# Point mutations in a minibinder against a Helicobacter pylori repeat protein

The starting design is a 79-residue minibinder that lays two helices against a tetratricopeptide repeat protein from Helicobacter pylori.

Target sequence: MGLQNYYKQDFTQAKKYFEKSCDLNFGMACGALGDLYNDVEKNLIKAAYFYSKACDLNNGSGCGALGFLYGSGKGVEKNLIKAAYFYSKACDLKDGGGCGNLGVLYQNGQVVEKDLTKAAQYISKACKLGDQKACEVLKEK

Starting binder: MSEAERRAEELYREIKIRLLLELGEKQAKHHEKYERLLEKHKGDEKKQRLALAAYIREMEKYFANFFEALEEAARELFR

Predicted starting complex, target first:
């Protein structure tokens, strides 16, 4: 079975137990359930809902993913102010993607005052946290 | 976005989907063990809380491995 057929596999059991663990307030399971709806089910409204639960439980990747959905208007109404808020929370929770996206907002002056010093600081932090896109930006100096 | 970048993002997503399935299978096993412990200690609230804590600690290990694998894939695909 090739890679393009992966989501024909039965995720019923994985979904069931991610739901049970999310109901037990395991934020990582809420985030995984959000990923399942986003990448497998293609239901962005439910993805946003479970990323929001994950973020409320201090899961940084859930906050970062929710910020991305608000920034792009996928599954929620586009709202760059909320995107910035959730990226900032994600970055505080050590999510490199959140730090990188927050850095882009400072670089472009989107909903925050443009600040190239803060942008560089957040992009550097994102790279240290494993965001390869941020590392590539730093290499271009 | 270049065609190479598009292909890398597709492959990353497919790796993520495979890892999600594997993570869910491991979680199912441990949740079933947790449910058996809840039944074994029915009426013993303290032992049930300990069973929950043990389940969460085990799942934290599997989630950490999942995120490490995703980071490694990203480093390889988006160099």
């Amino acid at each position: 079975m090739g890679l393009q057929n992966y989501y024909k596999q039965d995720f019923t059991q994985a979904k069931k137990y991610f739901e049970k663990s999310c109901d037990l307030n395991f934020g990582m399971a809420c985030g995984a359930l959000g990923d399942l709806y986003n990448d497998v089910e293609k239901n962005l409204i439910k993805a946003a809902y479970f990323y929001s639960k994950a973020c409320d439980l201090n899961n940084g990747s859930g906050c970062g993913a929710l910020g991305f959905l608000y920034g792009s208007g996928k599954g929620v109404e586009k709202n760059l102010i909320k995107a910035a808020y959730f990226y900032s929370k994600a970055c505080d929770l050590k999510d490199g993607g959140g730090c990188g996206n927050l850095g882009v907002l400072y670089q472009n002056g989107q909903v925050v005052e443009k600040d190239l010093t803060k942008a560089a600081q957040y992009i550097s932090k994102a790279c240290k946290l494993g965001d390869q896109k941020a590392c590539e930006v730093l290499k271009e100096k | 976005m270049s065609e190479a970048e598009r292909r890398a993002e597709e492959l990353y997503r497919e790796i993520k989907i495979r890892l999600l399935l594997e993570l869910g299978e491991k979680q199912a096993k441990h949740h079933e063990k947790y449910e058996r412990l809840l039944e074994k200690h029915k009426g013993d609230e303290k032992k049930q809380r300990l069973a929950l804590a043990a389940y969460i600690r085990e799942m934290e290990k599997y989630f950490a491995n999942f995120f490490e694998a995703l980071e490694e894939a990203a480093r390889e695909l988006f160099r």

The binder's first helix makes most of the contacts. Its Lys16 forms salt bridges with target Asp35 and Asp39, while Ile17, Leu20, Leu21 and Leu23 cover a patch that includes target Phe11, Phe18 and Ala32. Further along, binder Gln27, Ala28 and His31 lie against target Tyr17. The second helix gathers Ile56, Met59, Glu60 and Phe63 around target Phe26.

All structures and binding outcomes here are computer predictions, with nothing measured. Each mutant is compared with the parent, meaning the best design up to that point.

## p.Leu20Phe

Consider p.Leu20Phe, which is predicted to weaken binding. Binder Leu20 rests on target Ala32 and Asp35, whereas the phenyl ring turns to target Phe11, Phe18 and Leu36. Binder Lys16 also loses its salt bridge to target Asp35. The larger side chain probably finds room at its neighbours' expense, so Leu20 stays.

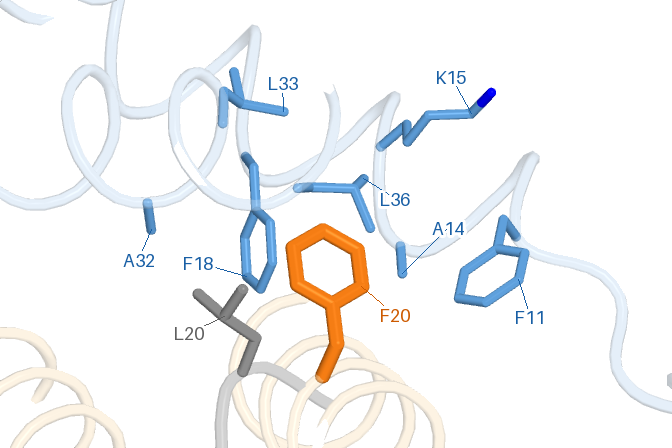
Binder p.Leu20Phe, old side chain gray and new one orange, with target residues including Phe11, Phe18, Ala32 and Leu36 in blue. Only one of the repeated predictions is pictured each time, with dashes for its possible hydrogen bonds; some don't hold up in repeat predictions, and the text doesn't count them.

## p.His31Tyr

Next is p.His31Tyr. Predicted affinity for the target: greatly improved. Histidine lies against target Tyr17 and Lys20; tyrosine keeps both and reaches Leu24. A larger, more hydrophobic ring plausibly covers this surface better. The gain comes even though binder Glu35 loses its salt bridge to target Lys20 and binder Gln27 loses its hydrogen bond to the target's Tyr17 backbone. This mutant becomes the parent.

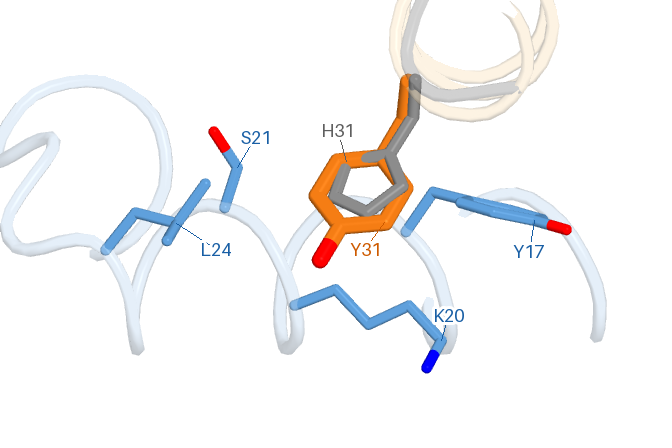
Binder p.His31Tyr beside target Tyr17, Lys20, Ser21 and Leu24.

## p.Leu23Lys

I'd call p.Leu23Lys a heavy loser for predicted binding. Both side chains touch target Phe18, so the contacts alone don't explain the drop. My inference is that a charged amine is costly to bury where leucine offers a branched, nonpolar surface. Leu23 is retained.

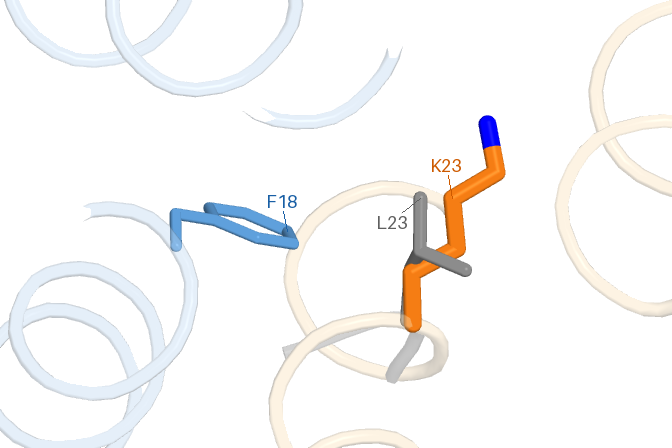
Binder p.Leu23Lys next to target Phe18.

## p.Arg79Gln

Swap in p.Arg79Gln and the design is expected to bind much like the parent. The binder's terminal arginine only grazes target Gln132 and Glu136, and glutamine just brushes Glu136. Such a peripheral charge seems to add little, and the parent stands.

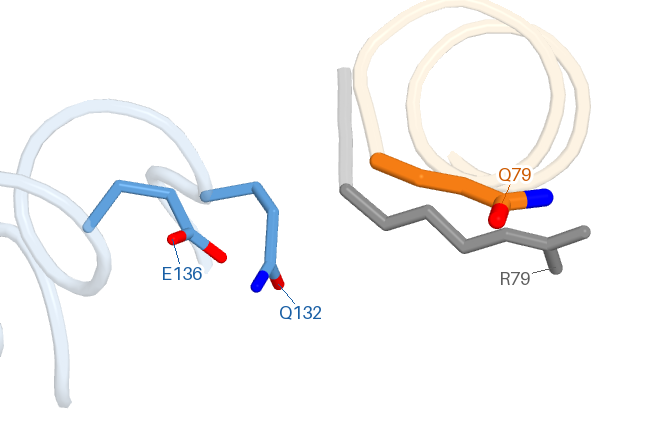
Binder p.Arg79Gln with target Gln132 and Glu136.

## p.Gln27Trp

Once p.Gln27Trp is made, the modelled interaction is badly undermined. Binder Gln27 sits against target Tyr17 and Phe18 and hydrogen-bonds to Ser21. Tryptophan keeps all that, adds a bond to the Tyr17 backbone and reaches target Phe26 and Ala29, but binder Tyr31 comes off target Leu24. Extra contacts can mislead: the indole is probably too bulky for the helix to settle. Gln27 stays.

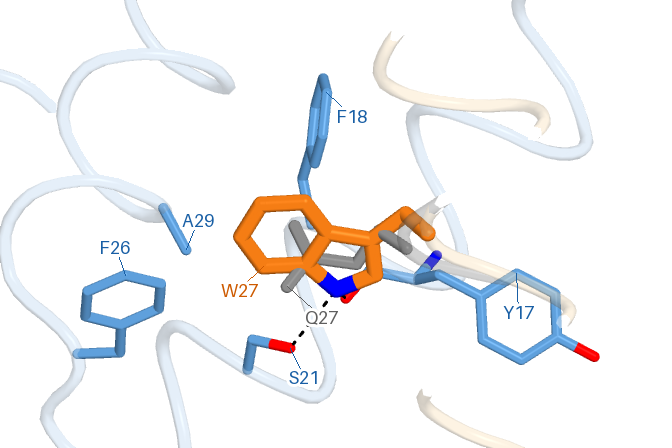
Binder p.Gln27Trp among target Tyr17, Phe18, Ser21, Phe26 and Ala29.

## p.Tyr55Phe

Consider p.Tyr55Phe, which lowers the computed affinity. The mutation removes the hydroxyl that bonds this second-helix residue to target Ser21, leaving a ring with no lasting target contact. Binder Tyr31 takes up hydrogen bonding to Ser21, but other contacts slip, including the salt bridge from binder Lys16 to target Asp35. The original hydroxyl may help position the binder, and it is kept.

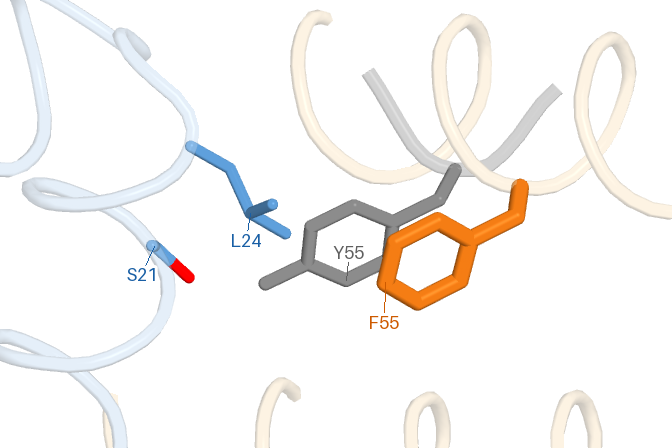
Binder p.Tyr55Phe near target Ser21 and Leu24.

## p.Glu32Asp

Next is p.Glu32Asp. Predicted affinity for the target: maintained. The shorter acid still hydrogen-bonds to target Tyr17, though it no longer lies against the ring. Binder Tyr31 also loses touch with target Leu24, which suggests that this contact is not the whole value of that tyrosine. With no gain, Glu32 remains.

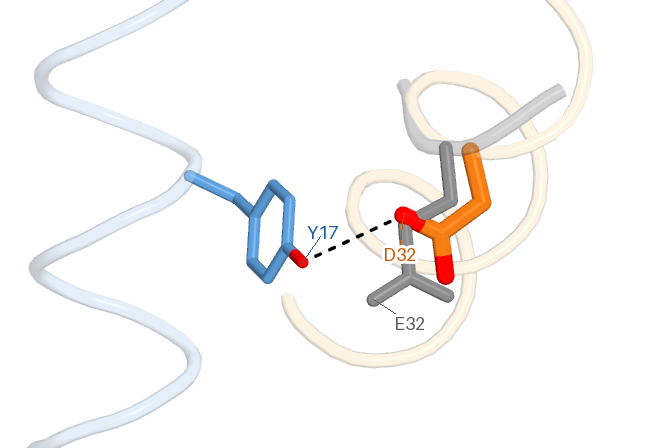
Binder p.Glu32Asp beside target Tyr17.

## p.Tyr31Gln

I'd call p.Tyr31Gln a major loser for predicted binding. The parent's ring spans target Tyr17, Lys20 and Leu24, but with glutamine no reliable bound arrangement emerges, so there are no new contacts to interpret. A flexible amide presumably cannot replace a broad, flat ring here. Tyr31 stays.

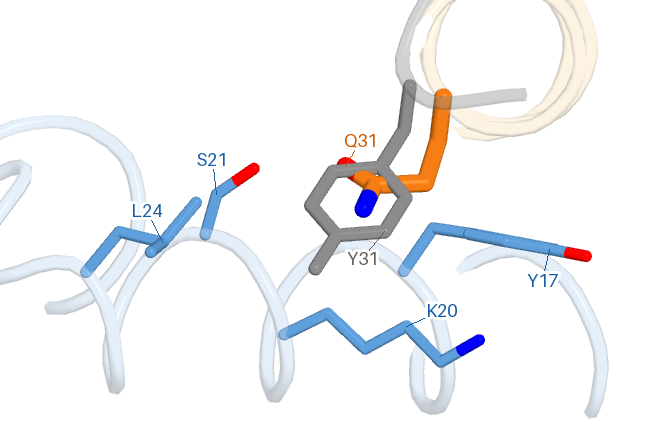
Binder p.Tyr31Gln with target Tyr17, Lys20, Ser21 and Leu24.

## p.Arg13Lys

Swap in p.Arg13Lys and predicted binding stays about level with the parent's. Binder Arg13 sits near the like charge of target Lys42, while the lysine makes only glancing contact with target Asp39. Neither appears to provide much grip, and the mutation is not carried forward.

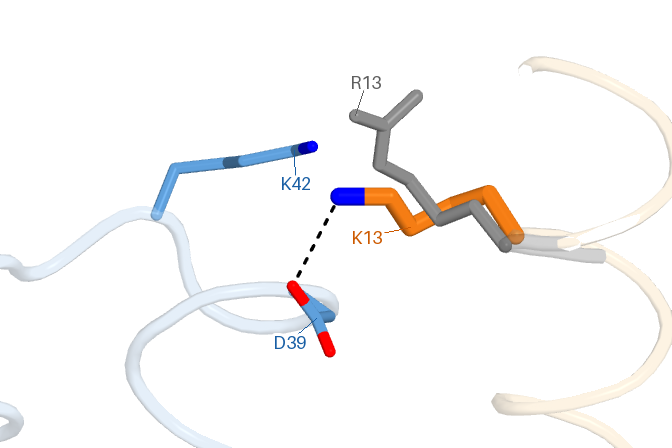
Binder p.Arg13Lys near target Asp39 and Lys42.

## p.Leu38Ala

Once p.Leu38Ala is made, the modelled interaction is preserved. Neither residue makes lasting contact with the target, so trimming this first-helix side chain takes nothing obvious from the interface. The parent is unchanged.

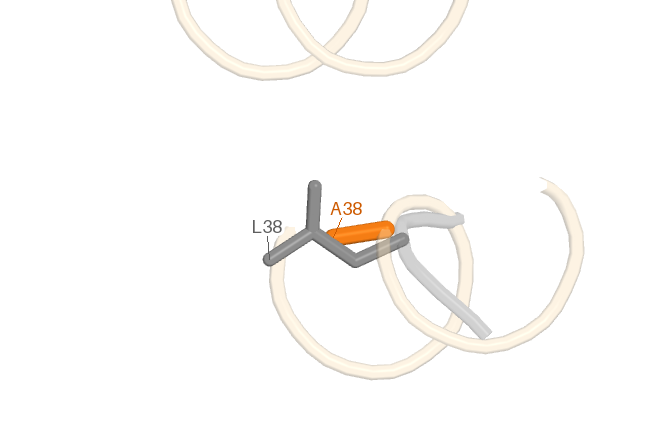
Binder p.Leu38Ala, with no target residue close enough to be drawn.

## p.Ile17His

Consider p.Ile17His, which is expected to reduce affinity. Binder Ile17 nestles against target Phe11, Asp39 and Val40. Histidine keeps Phe11 and Val40 but gives up Asp39, and binder Leu20 shifts from target Asp35 toward Phe18. A flat, polar imidazole probably fills this largely greasy spot less well than a branched hydrocarbon. Ile17 is retained.

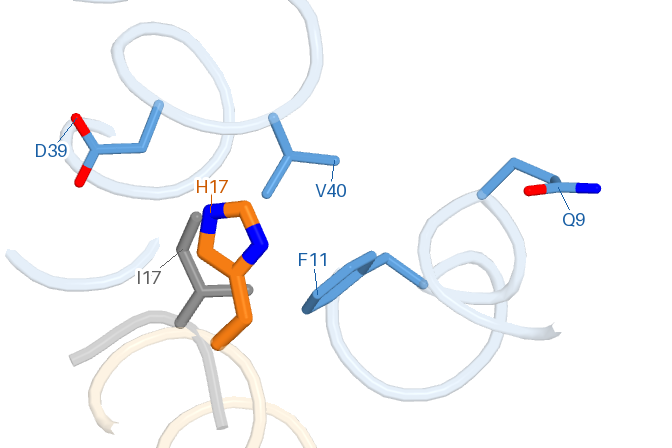
Binder p.Ile17His with target Gln9, Phe11, Asp39 and Val40.

## p.Leu20Gly

Next is p.Leu20Gly. Predicted affinity for the target: sharply worsened. The side chain that covers target Ala32 and Asp35 is gone, and the mutant has no dependable docked position. Glycine likely leaves a cavity and may loosen the helix too. Together with the phenylalanine mutant, this points to a site suited to a medium-sized hydrophobe. Leu20 stays.

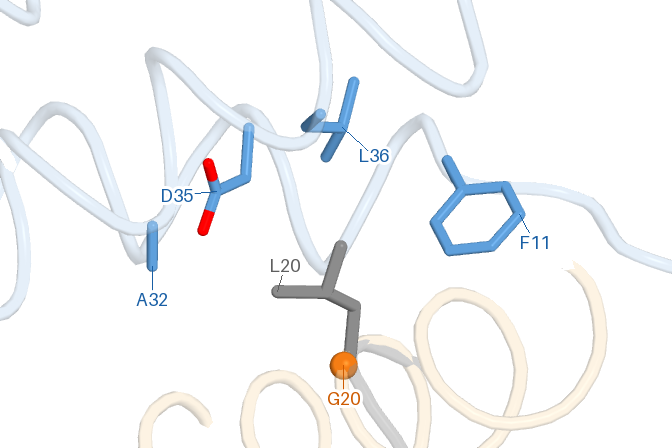
Binder p.Leu20Gly laid onto the earlier design's pose, with target Phe11, Ala32, Asp35 and Leu36.

## p.Ala28Thr

I'd call p.Ala28Thr neutral for predicted binding. Threonine rests on target Gln13 and Tyr17 just as alanine does, and binder Leu20 picks up target Phe18. There seems to be room for a slightly larger residue but no reward for it, so the parent keeps Ala28.

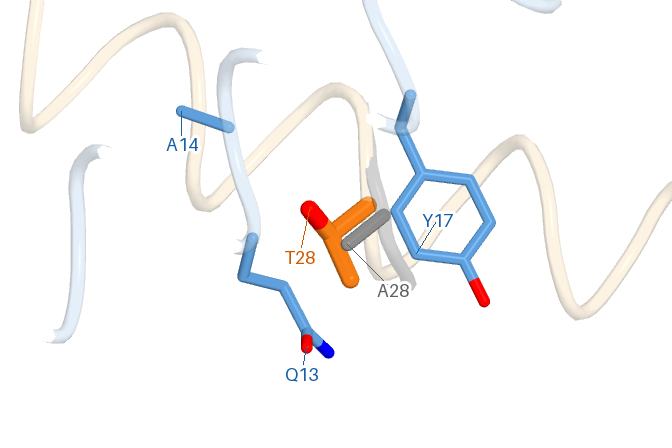
Binder p.Ala28Thr against target Gln13, Ala14 and Tyr17.

## p.Arg13His

Swap in p.Arg13His and the design is again expected to bind about as well as the parent. In place of arginine's close approach to target Lys42, histidine leans on target Asp39 and hydrogen-bonds to its backbone. That looks tidier but brings no clear benefit, suggesting a tolerant position. Arg13 remains.

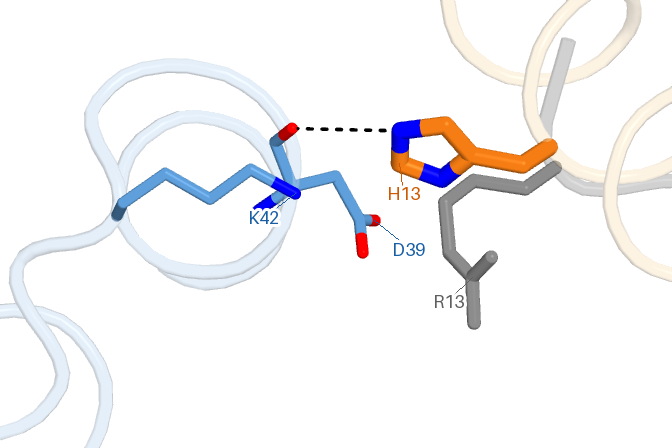
Binder p.Arg13His beside target Asp39 and Lys42.

## p.Gln27Arg

Once p.Gln27Arg is made, the modelled interaction is severely weakened. Arginine gives up glutamine's hydrogen bond to target Ser21 and its contact with Phe18, and hardly reaches Tyr17. Binder Ile17, Ala28 and Tyr31 lose target Phe11, Gln13 and Leu24, respectively. As with tryptophan, a larger residue seems to unseat the helix, and here charge may add to the cost. Gln27 is kept.

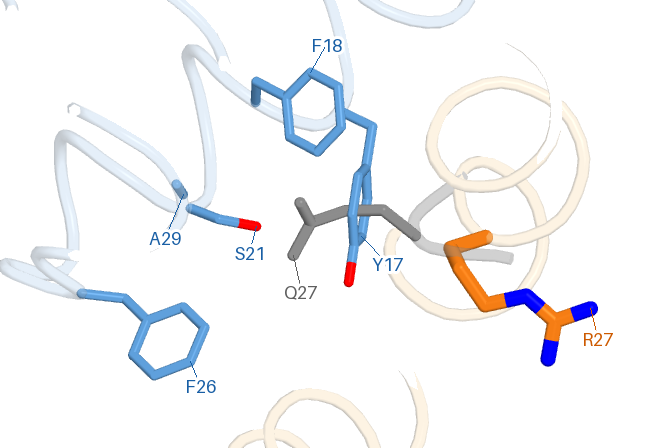
Binder p.Gln27Arg with target Tyr17, Phe18, Ser21, Phe26 and Ala29.

## p.Ile56Trp

Consider p.Ile56Trp, which leaves predicted binding essentially alone. Both residues lie on Phe26, in a target loop. Elsewhere, binder Gln27 regains its bond to the target's Tyr17 backbone and binder Leu20 meets target Phe18, while binder Leu52 loses target Leu24. This site apparently has space for an indole without profiting from it. Ile56 stays.

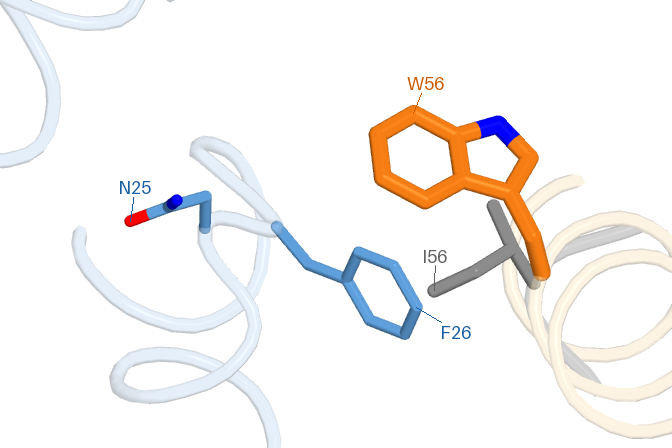
Binder p.Ile56Trp near target Asn25 and Phe26.

## p.Glu71Arg

Next is p.Glu71Arg. Predicted affinity for the target: improved. On the binder's second helix, glutamate merely grazes target Leu129, and arginine grazes Leu129 and Gly130. Such light contacts don't explain the gain. Reversing the charge could help through longer-range electrostatics, but that is a guess. This mutant becomes the parent, carrying both Tyr31 and Arg71.

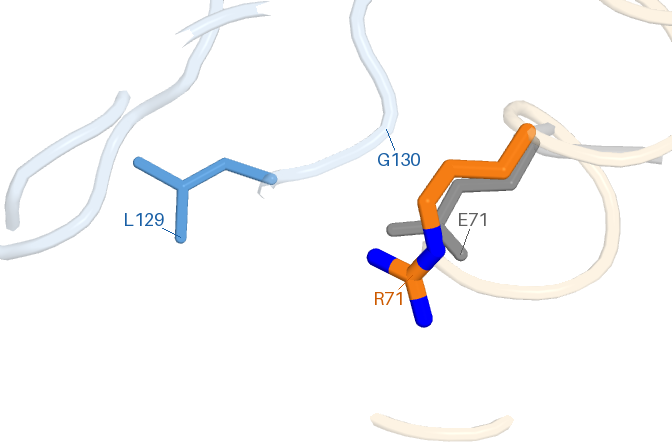
Binder p.Glu71Arg near target Leu129 and Gly130.

## p.Tyr31Phe

I'd call p.Tyr31Phe neutral for predicted binding. Phenylalanine covers the same target Tyr17, Lys20 and Leu24, and binder Glu35 recovers its salt bridge to target Lys20. The hydroxyl therefore looks dispensable, with the six-membered aromatic ring doing the work. The parent keeps Tyr31.

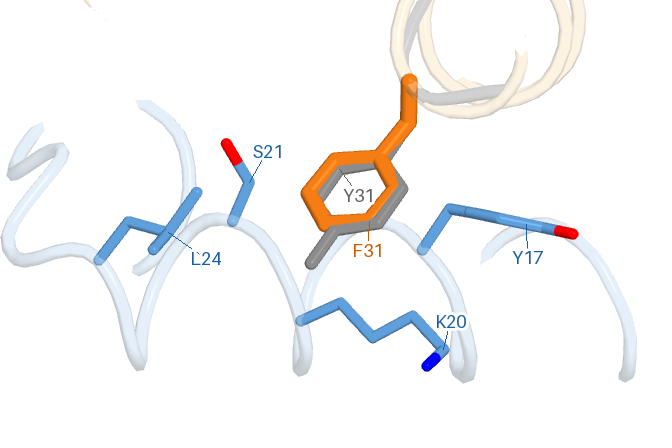
Binder p.Tyr31Phe beside target Tyr17, Lys20, Ser21 and Leu24.

## The resulting design

The best design carries p.His31Tyr and p.Glu71Arg. It is predicted to bind far better than the starting design, and its interface is modelled with confidence.

Final binder: MSEAERRAEELYREIKIRLLLELGEKQAKHYEKYERLLEKHKGDEKKQRLALAAYIREMEKYFANFFEALREAARELFR

The central contacts largely persist. Around them, binder Tyr34 touches target Leu24, binder Glu32 hydrogen-bonds to target Tyr17, and target Lys133 meets binder Phe78 and forms a salt bridge with binder Glu9.

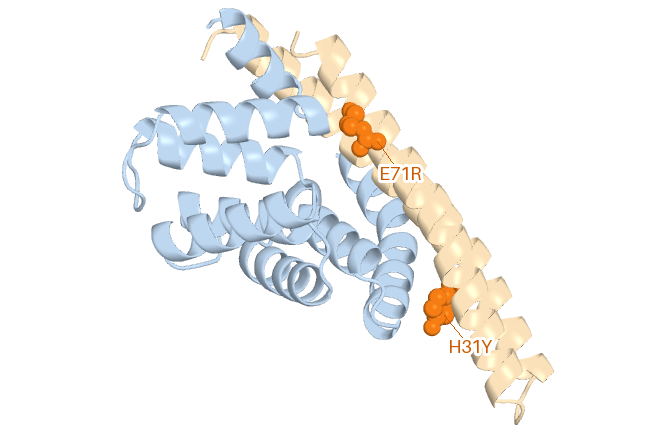
The whole final complex, target pale blue and binder pale orange, with the side chains that differ from the start as orange spheres.

## What this target wants from a binder

The predictions favor a first helix with closely fitted hydrophobic side chains: Ile17 against target Phe11 and Val40, Leu20 over target Ala32, and Leu23 against target Phe18. At binder position 31, they favor tyrosine or phenylalanine across target Tyr17, Lys20 and Leu24.

They also favor binder Gln27 and Tyr55, both hydrogen-bonded to target Ser21. Arginine beats glutamate at binder position 71, for unclear reasons. Binder positions 13, 28, 32, 38, 56 and 79 tolerate the substitutions tried. Binder Lys16, by target Asp35 and Asp39, and Phe63, by target Phe26, look useful but are untested.

On these predictions, the things to avoid in the binder are polar or charged replacements at 17 and 23, extra bulk or a missing side chain at 20, large residues at 27, loss of the ring at 31, and loss of the hydroxyl at 55.